The target, an Sfp-type 4'-phosphopantetheinyl transferase domain from Eubacteriales: MAPFCGILGKKEAVDMVLWLGEGDAYALLGELLRAEYGLGVLPAMARGADGKPYFPGEPELHFNVSHSGGLALCGAGEAPLGVDVEVLRPRRPGLERYVCSETESAWLERQGGDWGAFYTLWTLKEARVKCTGEGLRRPPRDIAVPLLRPGETGELDGLAFSAFSGETWRAAACCPTPQGPLELFVRNS

The starting design, a 67-residue minibinder: MDKIEQLMELMKGNPYLQRQLRRFQKKVKKGEKITKKEKEILGNAYVVAFFANKDDDSAADFLYSYI

Co-folded model of the target and the binder:
């Protein structure tokens, strides 16, 4: 385990970290920052032009959060990152049409109709656009991501991707290479 | 309840989609047809709306009715 530094003065840098837990995403982020960065108080936040939150008083500390159905996902580190978590919901007409390219739809079919695979694909696209700060300005079907199953990693366009799952959720993370791939710490519920 | 205003709240943090929703609103008020390209953009908003509000799909359903 590398010693902490860099971001908060003269301590050694830590690797980027990813936590999943129940409850409020910013409460979880506060716990993460205390544990991994020694910050006793969540820094003041602002939003950039793209709506992504950041710490203007800690500009070298990057973070991103996501929440879904009582679950929270947060990540922090010395490079930009994007994270997304989604609790699985029943199939809905039109979602694949507007999210998937032809190649992605064909891949989903090869997964045997696994609805979780659609959510993994969606979380990867969300993680990418949150990492880059571009948002969903392009059609989601035009947002390229690697075709991953949970537990897999991939690289594309100078970005590293990681996919994760639980029984009721799917998640993904994206960051610039060589900062990734990322590992997920799942807190006890 | 005004579905467009619900959608604007759900698109908070996505200024591009918010602008596209306002353009859509103006076209509907004028009775103008929604083009194929505009339907693709509204499809993006439909996806965002669906994932943004897990408890109430009515705003997403409203958009889906036009696409």
């Amino acid at each position: 385990m590398a010693p902490f530094c860099g971001i908060l003065g003269k301590k050694e840098a830590v690797d980027m970290v990813l936590w999943l837990g129940e409850g409020d995403a910013y409460a979880l982020l506060g716990e993460l920052l205390r544990a991994e960065y020694g910050l006793g108080v969540l820094p003041a936040m602002a939003r950039g032009a793209d709506g992504k939150p950041y710490f203007p008083g800690e500009p070298e500390l990057h973070f991103n959060v996501s929440h879904s159905g009582g679950l929270a996902l947060c990540g922090a580190g010395e490079a930009p990152l994007g994270v997304d978590v989604e609790v699985l919901r029943p199939r809905r007409p039109g979602l694949e049409r507007y999210v998937c390219s032809e190649t992605e739809s064909a891949w989903l079919e090869r997964q045997g109709g696994d609805w979780g695979a659609f959510y993994t694909l969606w979380t990867l696209k969300e993680a990418r656009v949150k990492c880059t700060g571009e948002g969903l300005r392009r059609p989601p079907r035009d947002i390229a991501v690697p075709l991953l199953r949970p537990g897999e990693t991939g690289e594309l366009d100078g970005l590293a991707f990681s996919a994760f799952s639980g029984e009721t959720w799917r998640a993904a993370a994206c960051c610039p290479t060589p900062q990734g791939p990322l590992e997920l710490f799942v807190r006890n519920s | 309840m005004d579905k467009i205003e619900q959608l604007m709240e759900l698109m908070k943090g996505n200024p591009y989609l918010q602008r596209q929703l306002r353009r859509f609103q103006k076209k509907v008020k004028k009775g103008e047809k929604i083009t194929k390209k505009e339907k693709e953009i509204l499809g993006n908003a439909y996806v965002v709306a669906f994932f943004a509000n897990k408890d109430d799909d009515s705003a997403a359903d409203f958009l889906y009715s036009y696409i």

The site centres on a hydrophobic patch formed by target Leu95, Val99, Phe118, Tyr119 and Trp122. Around it lie acidic Glu86 and Glu126, several prolines and many arginines. The binder's third helix presents Tyr46, Val47, Phe50 and Phe51 to the patch, while its Glu40, Asp57 and Asp61 pair with target arginines. All structures and binding effects described here are computed, and none is measured.

The first candidate makes the mutations Tyr16Trp and Phe50Tyr, and probably binds about as tightly, according to the prediction. In the second helix, Trp16 stays against target Arg137 and also reaches Leu136. Tyr50 keeps the phenylalanine's contacts with target Arg89, Arg92 and Leu95. These aromatic swaps bring no clear benefit, so the starting design remains the parent, the best design so far on which each candidate is built.

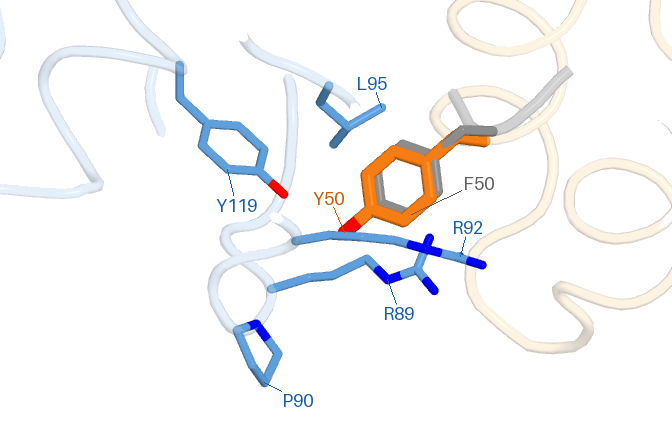
Phe50Tyr beside target Arg89, Arg92 and Leu95, with the old side chain gray, the new one orange and target residues blue. The close-ups each come from a single predicted structure, whose polar contacts are dashed; the text follows the consensus of the predictions, so the two can differ.

Set against the parent, a candidate with Tyr46Trp and Val47Trp shows far inferior predicted binding. In the parent, Tyr46 hydrogen-bonds to the backbone of target Pro93, and Val47 nestles against target Val99 and Trp122. The candidate cannot be placed reliably on the target. Two tryptophans may overfill this space, though neither can be blamed alone.

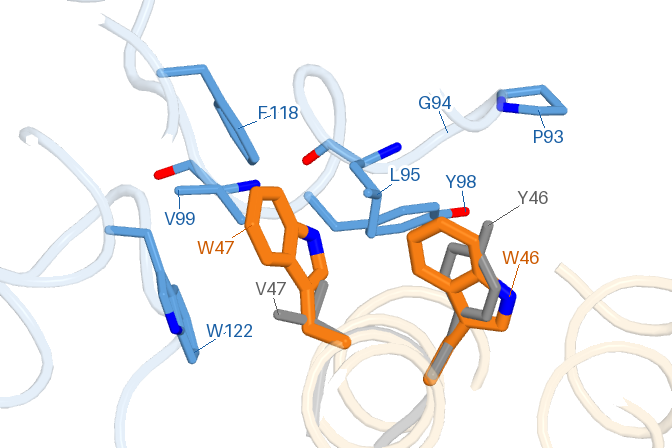
Tyr46Trp and Val47Trp laid onto the parent's pose, near target Pro93, Val99 and Trp122.

With Tyr46Met, predicted binding weakens. Methionine has no hydroxyl to offer the backbone of target Pro93, and it leaves target Gly94 and Leu95 for Tyr98. Binder Phe50 also loses its hold on target Arg89, suggesting that the tyrosine helps seat this stretch of helix.

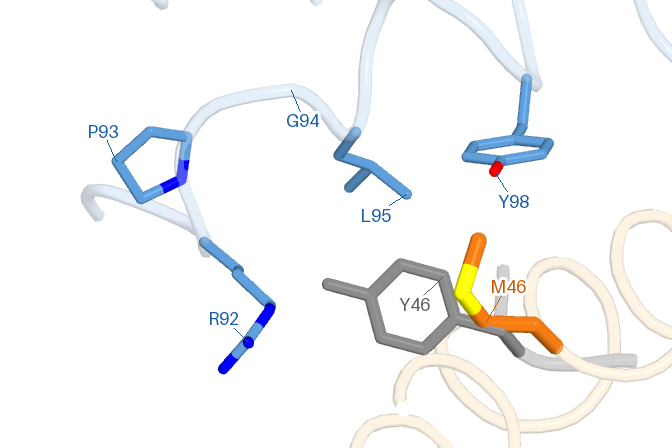
Tyr46Met among target Pro93, Gly94, Leu95 and Tyr98.

Glu40Leu is worth a look because it impairs modelled binding. Glu40, in the binder's third helix, forms a salt bridge with target Arg141, whereas leucine only grazes target Tyr98. The likely cost is a charge pair given up for very little hydrophobic contact.

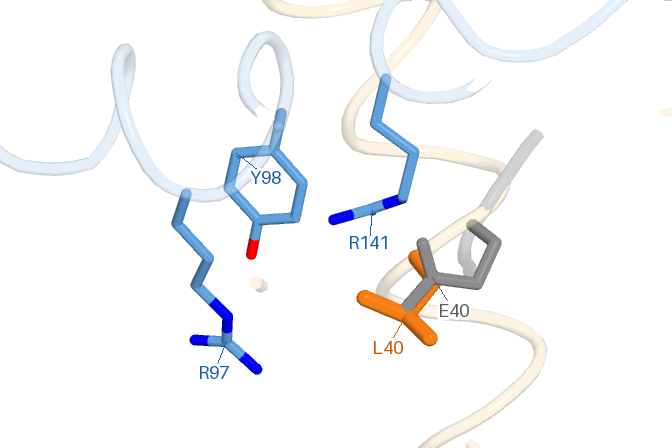
Glu40Leu near target Arg97, Tyr98 and Arg141.

Predicted binding after Leu17Ile and Asn53Lys remains comparable. Position 17, in the second helix, goes from no stable contact to brushing target Leu136. Loop position 53 only skims target Arg89 with either side chain. Both appear peripheral, and neither mutation is kept.

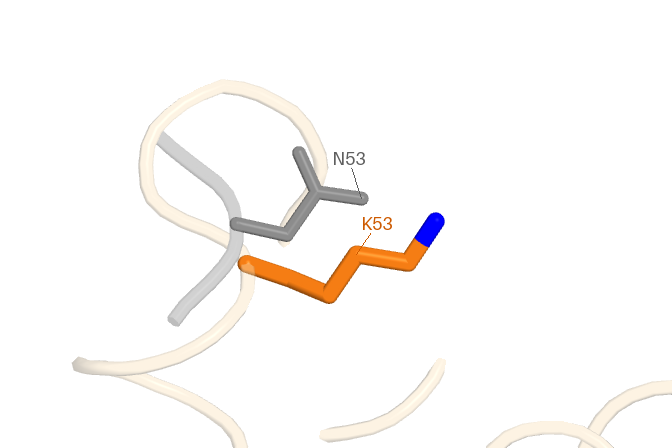
Asn53Lys, with no target residue close enough to draw.

Phe51His probably leaves the binder holding less tightly, as computed. Phe51 sits among target Glu86, Phe118, Tyr119 and Trp122. Histidine hydrogen-bonds to target Glu86 and Glu126 but loses Phe118 and Tyr119. The new polar bonds apparently cannot replace a nonpolar ring in this aromatic pocket.

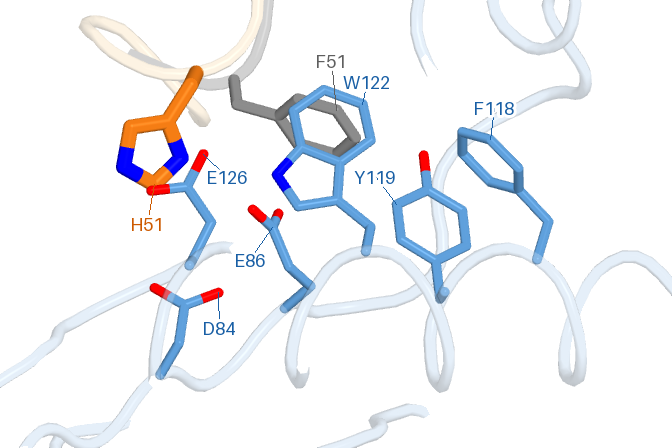
Phe51His among target Glu86, Phe118, Tyr119, Trp122 and Glu126.

The candidate with Glu40Pro and Tyr64Ala is compared with the parent, and its predicted binding is inferior. Pro40 meets target Pro139 but gives up the Arg141 salt bridge, and proline may strain the helix. In the fourth helix, Ala64 loses the tyrosine's contacts with target Pro93 and Gly94. Either mutation could account for the decline.

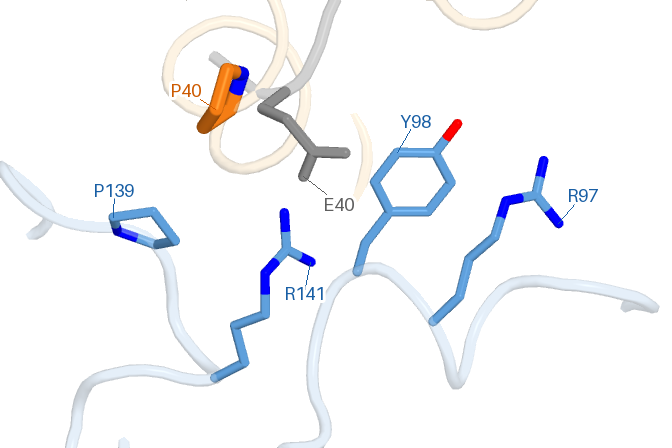
Glu40Pro near target Pro139 and Arg141.

With Asn44Glu and Tyr64Asn, modelled binding weakens. In the third helix, Asn44 rests against target Pro139 and Pro140, and glutamate keeps only the latter. Asn64 makes no lasting contact, and binder Tyr46 loses its hydrogen bond to target Pro93. The effects of the two mutations cannot be separated.

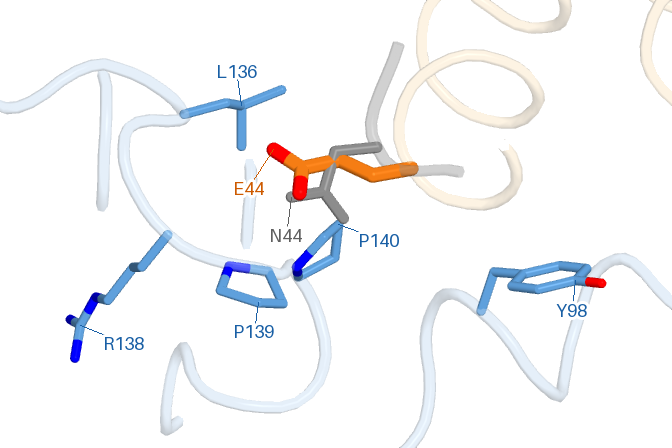
Asn44Glu beside target Leu136, Pro139 and Pro140.

The pair Gly13Asp and Asn14Arg deserves a look because it improves predicted binding. The original loop residues hardly reach target Asp50 and Leu136. Now Asp13 forms a salt bridge with target Arg47 and Arg14 forms one with target Glu126, while binder Pro15 settles against target Asp50 and Gly51. These gains seem to outweigh the contacts that binder Tyr46 and Tyr64 lose around target Pro93. The credit belongs to the pair, and this candidate becomes the parent.

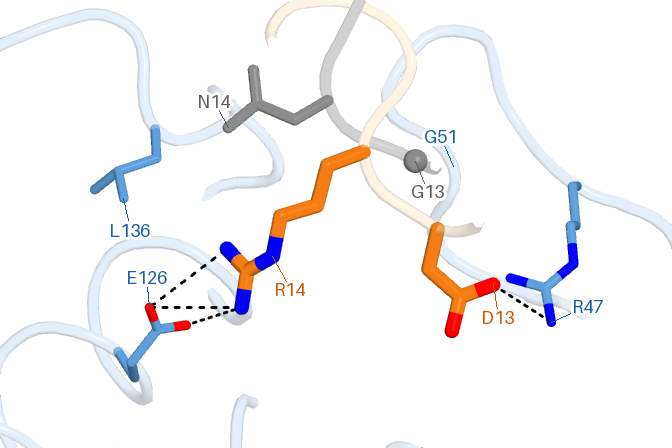
Gly13Asp and Asn14Arg with target Arg47, Gly51, Glu126 and Leu136.

On this new parent, Tyr16Leu is expected to leave the binder less tightly bound. Leucine still touches target Arg137, but binder Pro15 loses target Gly51 and binder Asn44 loses a hydrogen bond to target Leu136. An aromatic face may suit the arginine's flat, charged group better, which would fit the earlier tolerance of tryptophan.

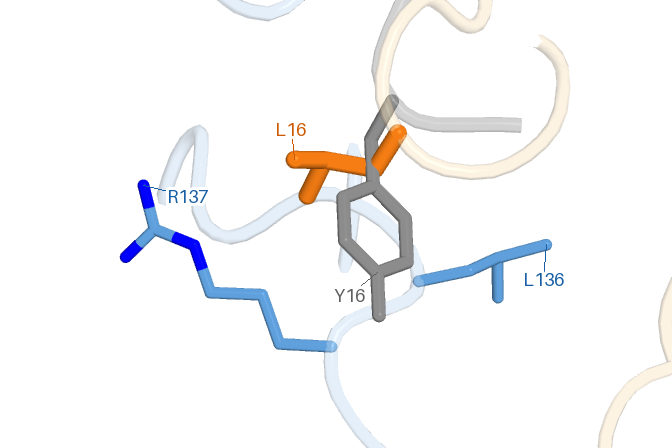
Tyr16Leu beside target Leu136 and Arg137.

Set against the parent, the Pro15Asp and Tyr64Pro candidate is far inferior in computed binding. Asp15, in the second helix, trades target Asp50 and Gly51 for a salt bridge with Arg47. Pro64 almost loses target Tyr98, which Tyr64 contacts in this parent, and the binder shifts on the target. Removing one helical proline and adding another may disturb the backbone, but the share of each is unknown.

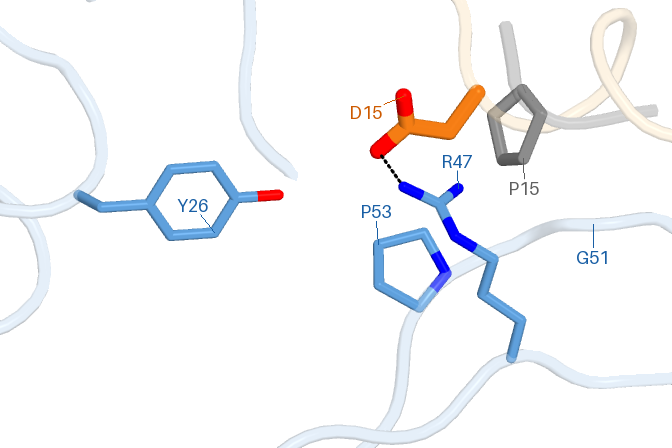
Pro15Asp near target Arg47 and Gly51, with the parent laid onto the candidate's pose.

With Asp57Glu, predicted binding weakens. This loop residue keeps its salt bridges to target Arg89 and Arg92, although it now leans on Arg89 instead of Arg92. The contacts do not clearly explain the loss; the shorter acid may simply fit better.

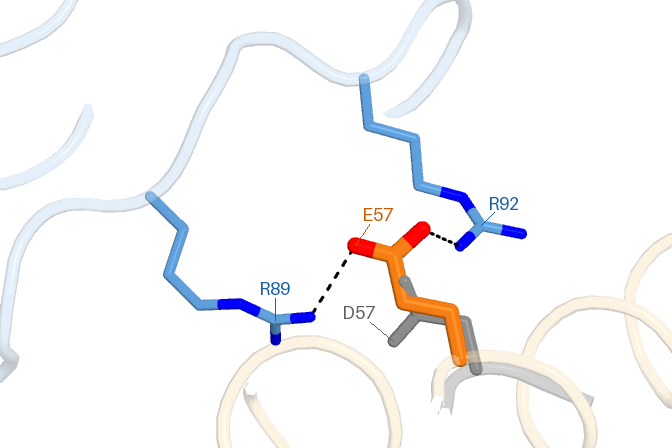
Asp57Glu with target Arg89 and Arg92.

Phe51Leu merits attention because it impairs predicted binding. Leucine retains target Glu86, Tyr119 and Trp122 but no longer reaches Phe118. Since histidine also loses Phe118, the pocket appears to want both the size and the nonpolar character of phenylalanine.

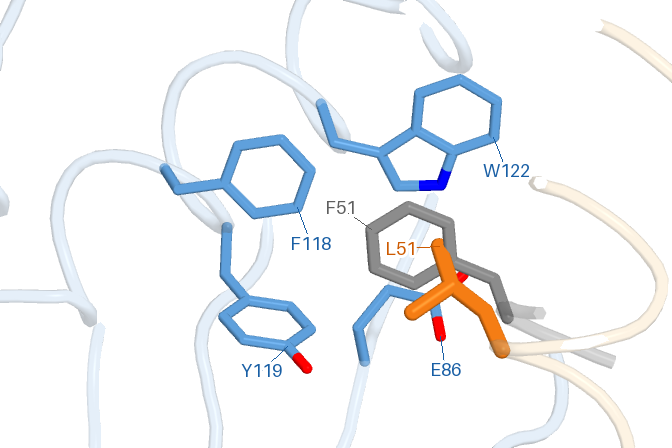
Phe51Leu among target Glu86, Phe118, Tyr119 and Trp122.

Modelled binding after Phe50Gln and Ile67Met remains comparable. Gln50 keeps target Leu95 but lets go of Arg92, and the terminal Met67 lies against target Tyr98 as isoleucine does. Binder Asp57 loses its salt bridge to target Arg89, while binder Leu17 gains target Leu136. The changes may be minor or may offset each other, and the parent stays.

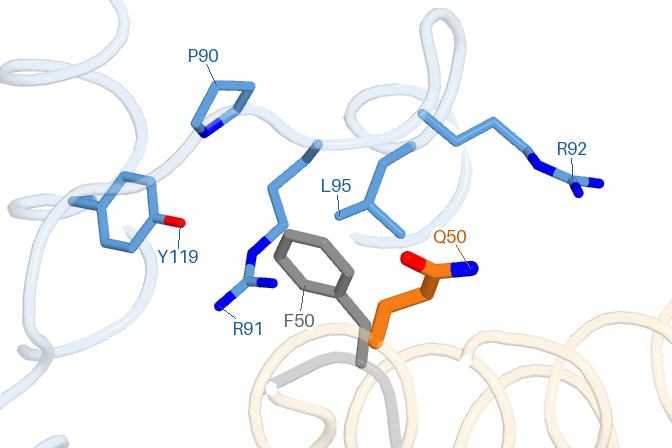
Phe50Gln near target Arg92, Leu95 and Tyr119.

Asn44Thr probably leaves the binder holding more tightly, according to the prediction. In the parent, Asn44 hydrogen-bonds to the backbone of target Leu136 and Arg138. Threonine gives up those bonds and fits against target Leu136 and Pro140. Along the same helix, Tyr46 exchanges a hydrogen bond with target Arg92 for its original one with Pro93, Val48 reaches target Trp122, and Phe50 reaches target Tyr119. The compact, partly nonpolar side chain seems to seat the helix better, and the mutation is kept.

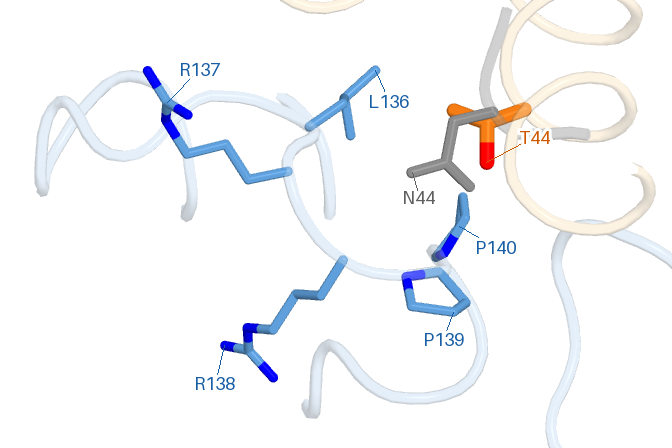
Asn44Thr beside target Leu136, Arg138 and Pro140.

The best design carries Gly13Asp, Asn14Arg and Asn44Thr. It is predicted to bind far better than the starting design, with a confidently modelled interface.

Its sequence: MDKIEQLMELMKDRPYLQRQLRRFQKKVKKGEKITKKEKEILGTAYVVAFFANKDDDSAADFLYSYI

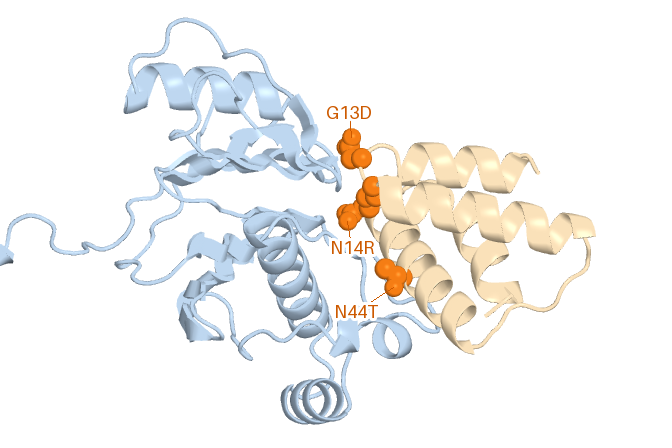
The whole final complex, with the target pale blue, the binder pale orange, and Gly13Asp, Asn14Arg and Asn44Thr as orange spheres.

The predictions favor a binder whose third helix fits closely into the hydrophobic patch. That means phenylalanine at 51 for the aromatic pocket, tyrosine at 46 beside target Pro93, and a compact threonine at 44 against target Leu136 and Pro140, with Val47 and Val48 meeting target Trp122. Around this core they favor matched charges: binder Asp13 with target Arg47, binder Arg14 with target Glu126, binder Glu40 with target Arg141, and binder Asp57 with target Arg89 and Arg92. An aromatic residue at binder position 16 appears to suit target Arg137.

Binder positions 17, 50, 53 and 67 tolerate the substitutions tried, at least in pairs. The changes to avoid are histidine or leucine at 51, methionine at 46, leucine at 16, removing the acid at 40 and lengthening it at 57. Paired tryptophans at 46 and 47, and Pro15Asp with Tyr64Pro, carry the largest predicted penalties. Keeping binder Tyr64 is prudent, since every candidate that replaces it fares worse, although none changes it alone.